# Changes to a minibinder against a Halobacillus inner spore coat protein

The starting design was a helical minibinder of 89 residues, set against an inner spore coat protein from Halobacillus. All structures and binding outcomes here were predicted by computation, not measured in an experiment.

Target sequence: MRWHRYIYPSNAPYYTYPPPHYFPYPRYEVWPHRVYPPVNPSTFTSSALQMHQLMLKADHLIQKLANSKSFAKQVMDAAQKNENQKVKQLLKSTGLDAEMETDYNPDGLTIKLQSDVNNIDCCHLRIALKW

Starting binder sequence: DRKLRRLEREVEKLERALEENGEVDLDAFKKLRRDVRRNYRFIMERATPEQRKSFERIFRKVENFDSEKDDGEKILFKLKFLIRQILKQ

Computed backbone of the complex, before any changes:
Amino acid sequence: MRWHRYIYPSNAPYYTYPPPHYFPYPRYEVWPHRVYPPVNPSTFTSSALQMHQLMLKADHLIQKLANSKSFAKQVMDAAQKNENQKVKQLLKSTGLDAEMETDYNPDGLTIKLQSDVNNIDCCHLRIALKW
Amino acid sequence: DRKLRRLEREVEKLERALEENGEVDLDAFKKLRRDVRRNYRFIMERATPEQRKSFERIFRKVENFDSEKDDGEKILFKLKFLIRQILKQ
């Protein structure tokens, strides 16, 4: 019997009988209940851990901006002079070693941070501050 | 570009005076207000859409400046920032 033998591995679903010869579309052969594979959260958890580390470093930057008017003024001065590398150097001087892009205009500064896990781009953080 | 550079230098002069004296030179600020008005169309022509939005906000603050309520240093900073961005493009 063709459908009883399934050419499948021993763990393949079993059908007890072939479809009736007068019903060309048996429901159980075409549309069995789906079994979704279990999810593997390892990458998601590793990305969250790396994001947590990125947020801690970003917090140190934010605290320095909030607590040092001199540092904030240096960043603002470099930005208005369009000294993009100096802006990045100042921001990174707080211990922030992530990849950084900055964008600024008269209304504020946007900092985009990116981090990797094993050379895979896992984590992005955008910080927008008004001046 | 000569108009914008002149305006930039005017803003810088006001900033230096504010730092030295601790208060905004109101006569110089009124002159700046007139010069910004005079250059309004010139600035809008050179500005990107985002820069136009920024300029309109800055312009309103310049027009309505009240030395007792408004932060003159911040207005001057933002105006200079915008002028320099336009000059760089």

Binder helix 4 made most of the interface. Its Phe77 lay against target Met76, Gln80 and Trp131, while its Phe81 sat among target Ala79, Gln80, Tyr104, Asn105, Pro106 and Trp131. Binder Lys78 on the same helix and Arg57 on helix 3 formed salt bridges with Asp107 in a target loop. Each mutant was made from the best design so far, called the parent sequence, and compared with it.

## Helix 4 along target Met76 to Asn82

R84S left predicted binding about the same, and the parent sequence was retained. Binder Arg84 had only grazed target Gln80 and Lys81, so there was probably little to lose by shortening it. The serine made a backbone hydrogen bond to target Asn82.

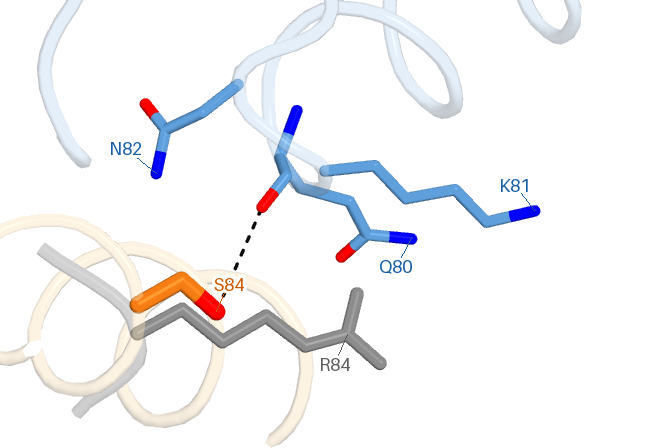
R84S beside target Gln80, Lys81 and Asn82, with the old side chain in gray, the new one in orange and target residues in blue. Throughout, dashed lines are the polar contacts of just the one model drawn; the text follows the consensus of the predictions, so the two can differ.

Q85H made predicted binding stronger and was carried forward. Binder Gln85 had hydrogen-bonded to the backbone of target Tyr104 and rested against Asn105. Histidine bonded instead to the backbone of target Ala79 and packed against Asn82 and Tyr104. A ring that can both pack and hydrogen-bond may have suited this spot between the target's helix and strand.

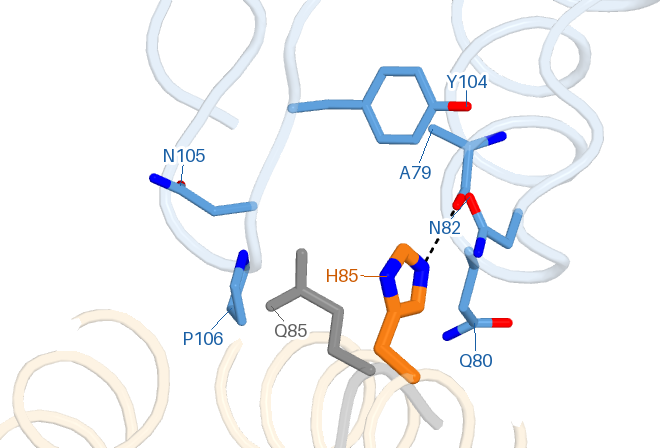
Q85H among target Ala79, Asn82, Tyr104 and Asn105.

With F77I, predicted binding was far weaker. Binder Phe77 had covered target Met76, Gln80 and Trp131, whereas the mutant could not be placed reliably on the target. The shorter, branched isoleucine probably could not replace a broad aromatic face.

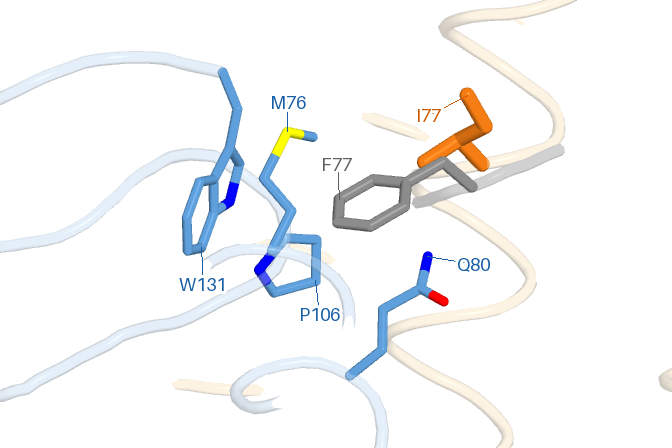
F77I beside target Met76, Gln80 and Trp131.

## Helix 3 and the target loop at Pro106 and Asp107

S54D gave stronger predicted binding and entered the parent sequence. Like the serine before it, binder Asp54 lay against target Pro106, but it also brought a negative charge near target Asp107. That would ordinarily be unfavorable, so the contacts did not explain the gain.

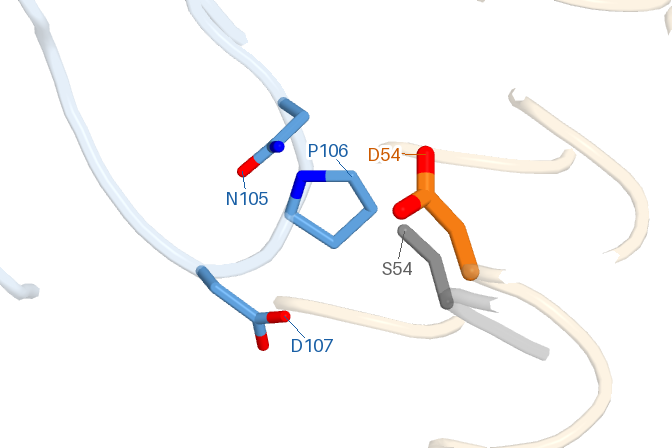
S54D near target Asn105, Pro106 and Asp107.

R57H weakened predicted binding. The salt bridge from binder Arg57 to target Asp107 disappeared, and histidine found no lasting contact. It was probably too short, and too seldom charged, to stand in for arginine.

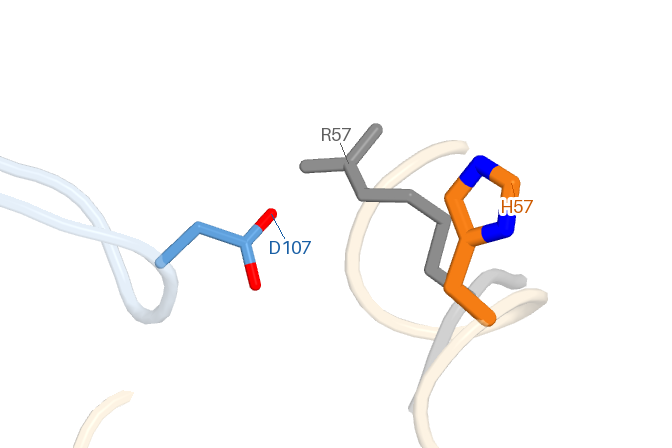
R57H shown with target Asp107.

## The middle of helix 4 and its flanks

For F81L, predicted binding was much weaker. Binder Phe81 had reached from target Ala79 and Gln80 across to the Tyr104 to Pro106 stretch and Trp131. With leucine, no dependable arrangement of the complex emerged, suggesting that this site needed the ring's size and shape as well as its hydrophobicity.

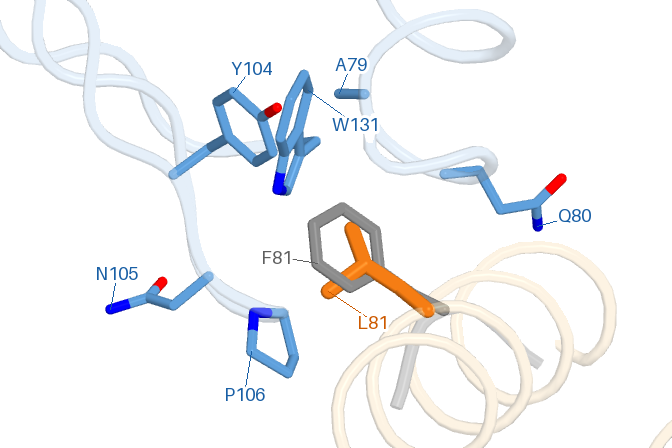
F81L among target Ala79, Gln80, Tyr104, Pro106 and Trp131.

R57K, K74I and F77M together made predicted binding far weaker. In the parent sequence, these positions had held target Asp107, Trp131 and the surface around Met76, respectively. The mutant's placement was uncertain. Loss of the ring at binder position 77 echoed F77I, but no single change could be blamed.

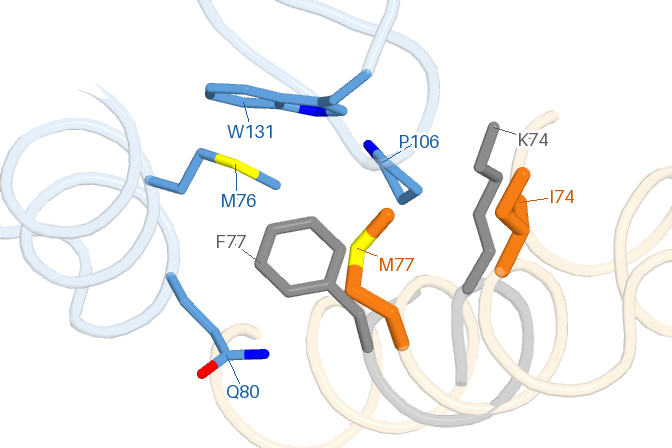
F77M and K74I near target Met76, Gln80 and Trp131.

Pairing K74E with F77H also left predicted binding much weaker. Both original binder residues had touched target Trp131, and their replacements yielded no trustworthy contacts to examine. Histidine's smaller, more polar ring may have matched that surface poorly, though the charge reversal could also have mattered.

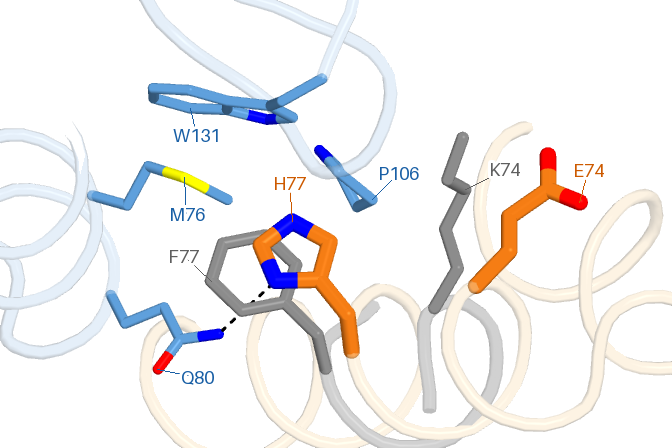
F77H and K74E near target Met76, Gln80 and Trp131.

The mutant carrying K80R, F81Y and R84Y had far weaker predicted binding. Binder Lys80, Phe81 and Arg84 had all met target Gln80, the arginine with a hydrogen bond. The altered binder had no well-defined position, so contacts could not separate the effects.

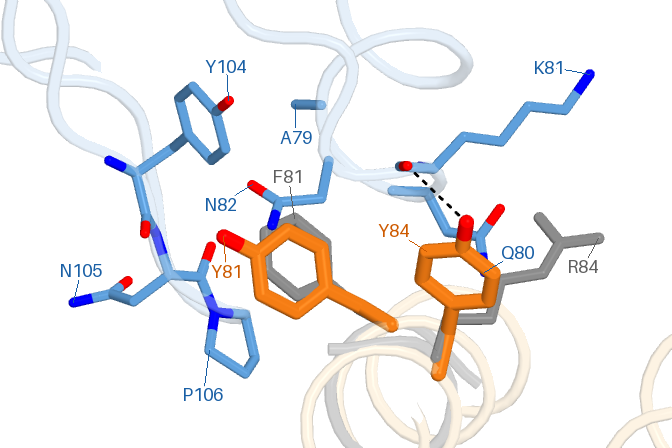
F81Y and R84Y beside target Gln80, Lys81, Asn82 and Tyr104.

F81Y alone was enough to make predicted binding far weaker. Binder Tyr81 kept most of the phenylalanine's packing and added a hydrogen bond to the backbone of target Tyr104, but lost touch with target Trp131. The hydroxyl may have been costly to bury or may have shifted the ring, outweighing the new bond.

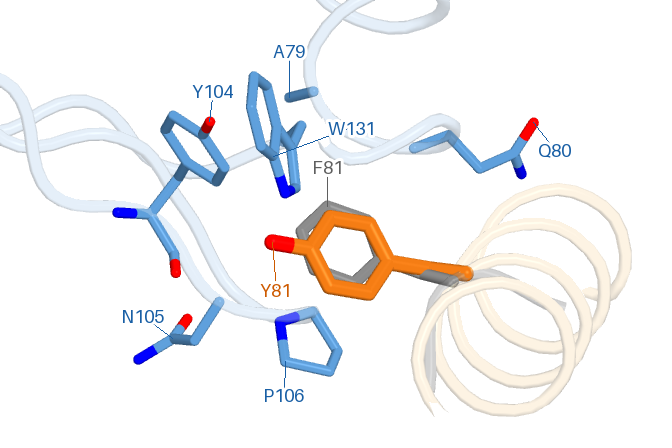
F81Y among target Ala79, Tyr104, Pro106 and Trp131.

E45D with H85Q greatly weakened predicted binding. Binder position 45, on helix 2, made no lasting target contact with either side chain. Binder Gln85 returned to the backbone of target Tyr104, giving up histidine's contacts with Ala79 and Asn82, and binder Arg84 lost its hydrogen bond to target Gln80. This agreed with the earlier gain from Q85H, although E45D may have added to the drop.

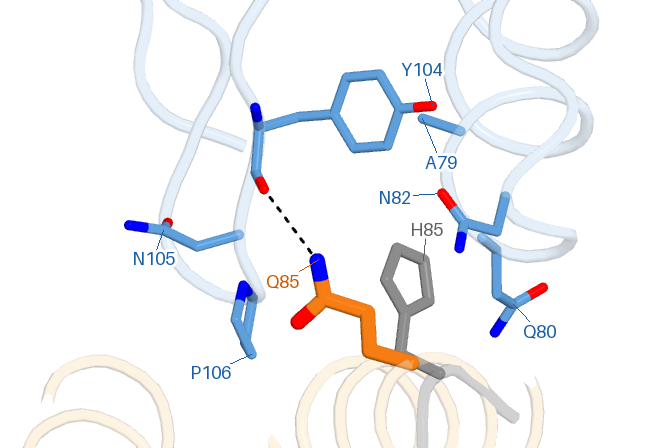
H85Q beside target Ala79, Gln80, Asn82 and Tyr104.

## The face shared by helices 3 and 4

With E50R, F77Y and L82V, predicted binding was stronger, and all three were carried forward. Binder Glu50 had lacked a steady partner, whereas Arg50 formed a salt bridge with target Asp103 and a hydrogen bond to the backbone of target Tyr104. Binder Tyr77 preserved the ring's packing and added a hydrogen bond to the backbone of target Met76. Binder Val82 settled against target Pro106, which leucine had only brushed.

Elsewhere, binder Asp54 was no longer close to target Asp107. Binder Phe81 lost contact with target Trp131, so that contact appeared dispensable and its loss was unlikely to explain F81Y alone. The gain could not be assigned to any one change.

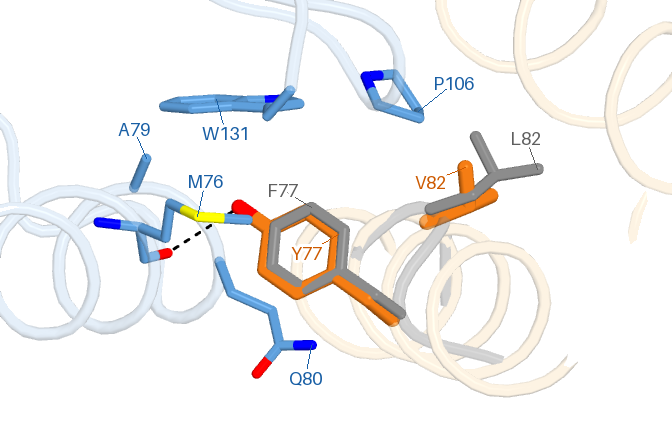
F77Y and L82V with target Met76, Gln80, Pro106 and Trp131.

D54E and K88I gave weaker predicted binding. Binder Glu54 still touched target Pro106, but binder Ile58 no longer did. Binder Ile88 rested on target Asn82, replacing lysine's hydrogen bond to the backbone of target Lys81. Either loss could have contributed.

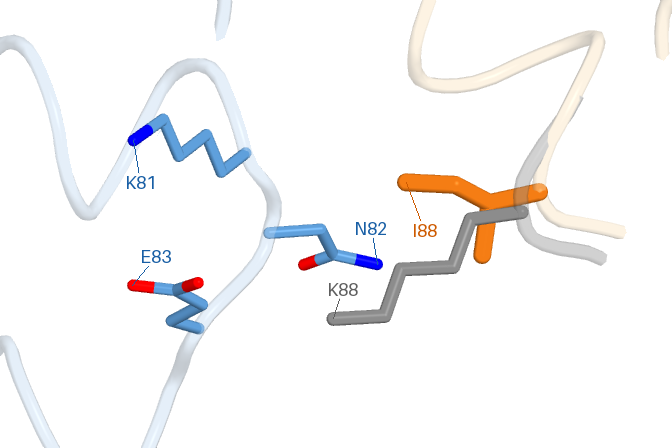
K88I beside target Lys81, Asn82 and Glu83.

After R57E, Y77H and R84Y, predicted binding was much weaker. The original binder residues had supplied a salt bridge to target Asp107, packing around Met76 and a hydrogen bond to Gln80. No reliable complex was obtained. Glutamate might have repelled target Asp107, but its effect was not isolated.

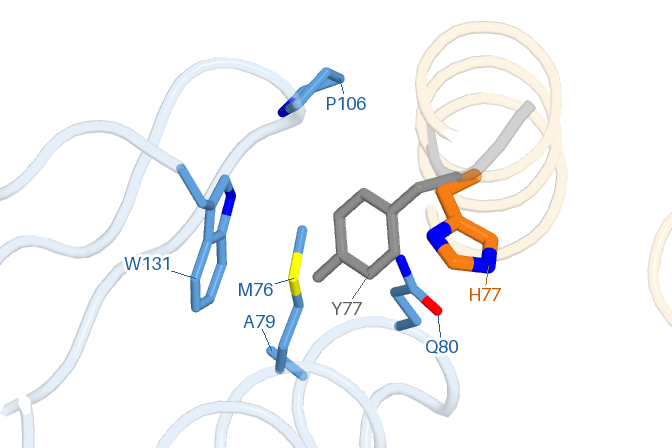
Y77H near target Met76, Gln80 and Trp131.

V36L and I58V strengthened predicted binding, and both joined the parent sequence. Binder position 36, on helix 2, had no steady target contact before or after, and binder Val58 lay against target Pro106 as isoleucine had. A subtle adjustment within the binder was possible, but the contacts offered no explanation.

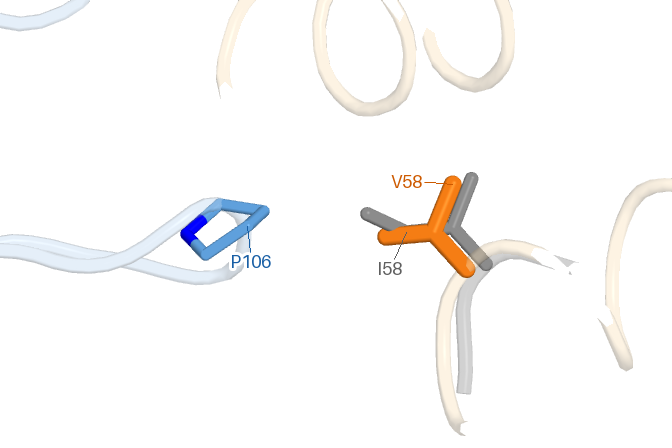
I58V next to target Pro106.

F81W combined with V82F made predicted binding far weaker. Binder Phe81 and Val82 had both pressed against target Pro106, and the mutant could not be positioned with confidence. Enlarging these neighbors together may have overcrowded the site.

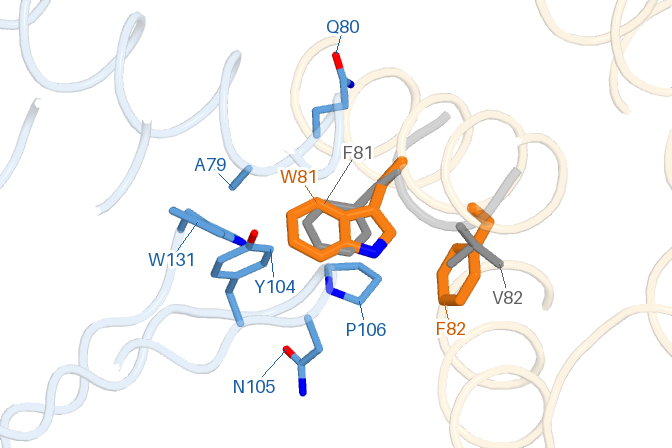
F81W and V82F among target Ala79, Gln80, Tyr104 and Pro106.

For R57M, K74Y and H85Q, predicted binding was much weaker. Binder Lys74 had only skimmed target Trp131, but Arg57 had paired with target Asp107 and His85 had engaged target Ala79, Asn82 and Tyr104. The new contacts were too uncertain to interpret. Earlier mutants made the loss of the arginine and histidine plausible causes, without clearing K74Y.

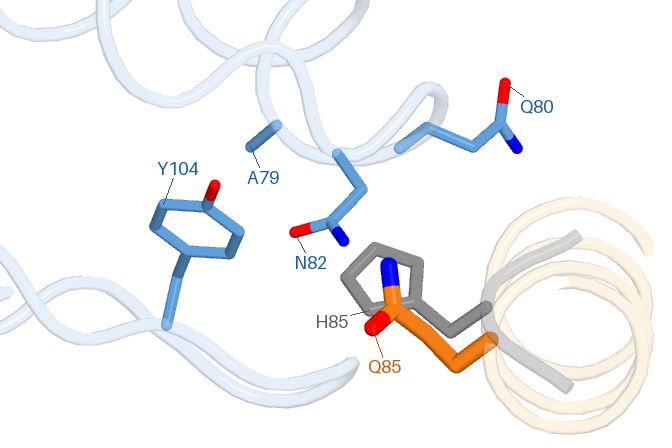
H85Q shown with target Ala79, Gln80, Asn82 and Tyr104.

## The whole interface

The best design carried V36L, E50R, S54D, I58V, F77Y, L82V and Q85H. Its predicted binding was far stronger than that of the starting design, and its interface was modelled with confidence.

Final binder sequence: DRKLRRLEREVEKLERALEENGEVDLDAFKKLRRDLRRNYRFIMERATPRQRKDFERVFRKVENFDSEKDDGEKILYKLKFVIRHILKQ

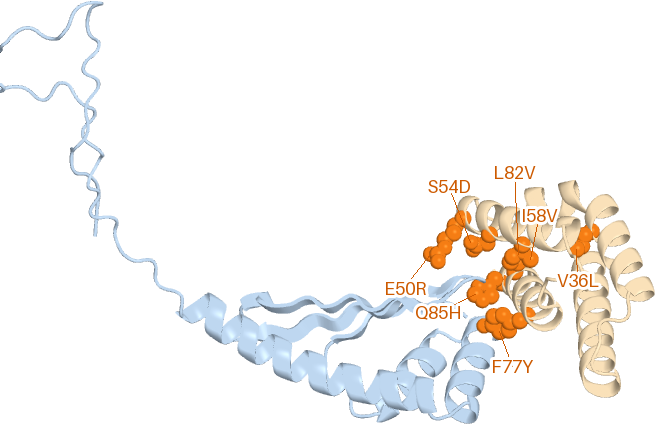
The final complex, with the target in pale blue, the binder in pale orange and side chains that differ from the start as orange spheres.

The predictions favored an aromatic center on binder helix 4. Position 81 did best as phenylalanine, lying between target Ala79 and Pro106. Position 77 accepted phenylalanine or tyrosine over target Met76, Gln80 and Trp131, and position 85 did better with histidine than glutamine.

Around that center, the favored binder met the target's acidic residues with long, positive side chains: Arg57 and Lys78 at target Asp107, and Arg50 at target Asp103. Compact binder residues Asp54, Val58 and Val82 surrounded target Pro106, while binder Arg84 and Lys88 offered hydrogen bonds to target Gln80 and Lys81. Of these outer choices, only Arg57 and Asp54 were supported by single changes, and position 84 tolerated serine.

The predictions argued against leucine or tyrosine at binder position 81, isoleucine at 77 and histidine at 57. Less directly, from combined changes, they also disfavored methionine or histidine at 77, a negative charge at 57, and extra bulk at 81 and 82 together.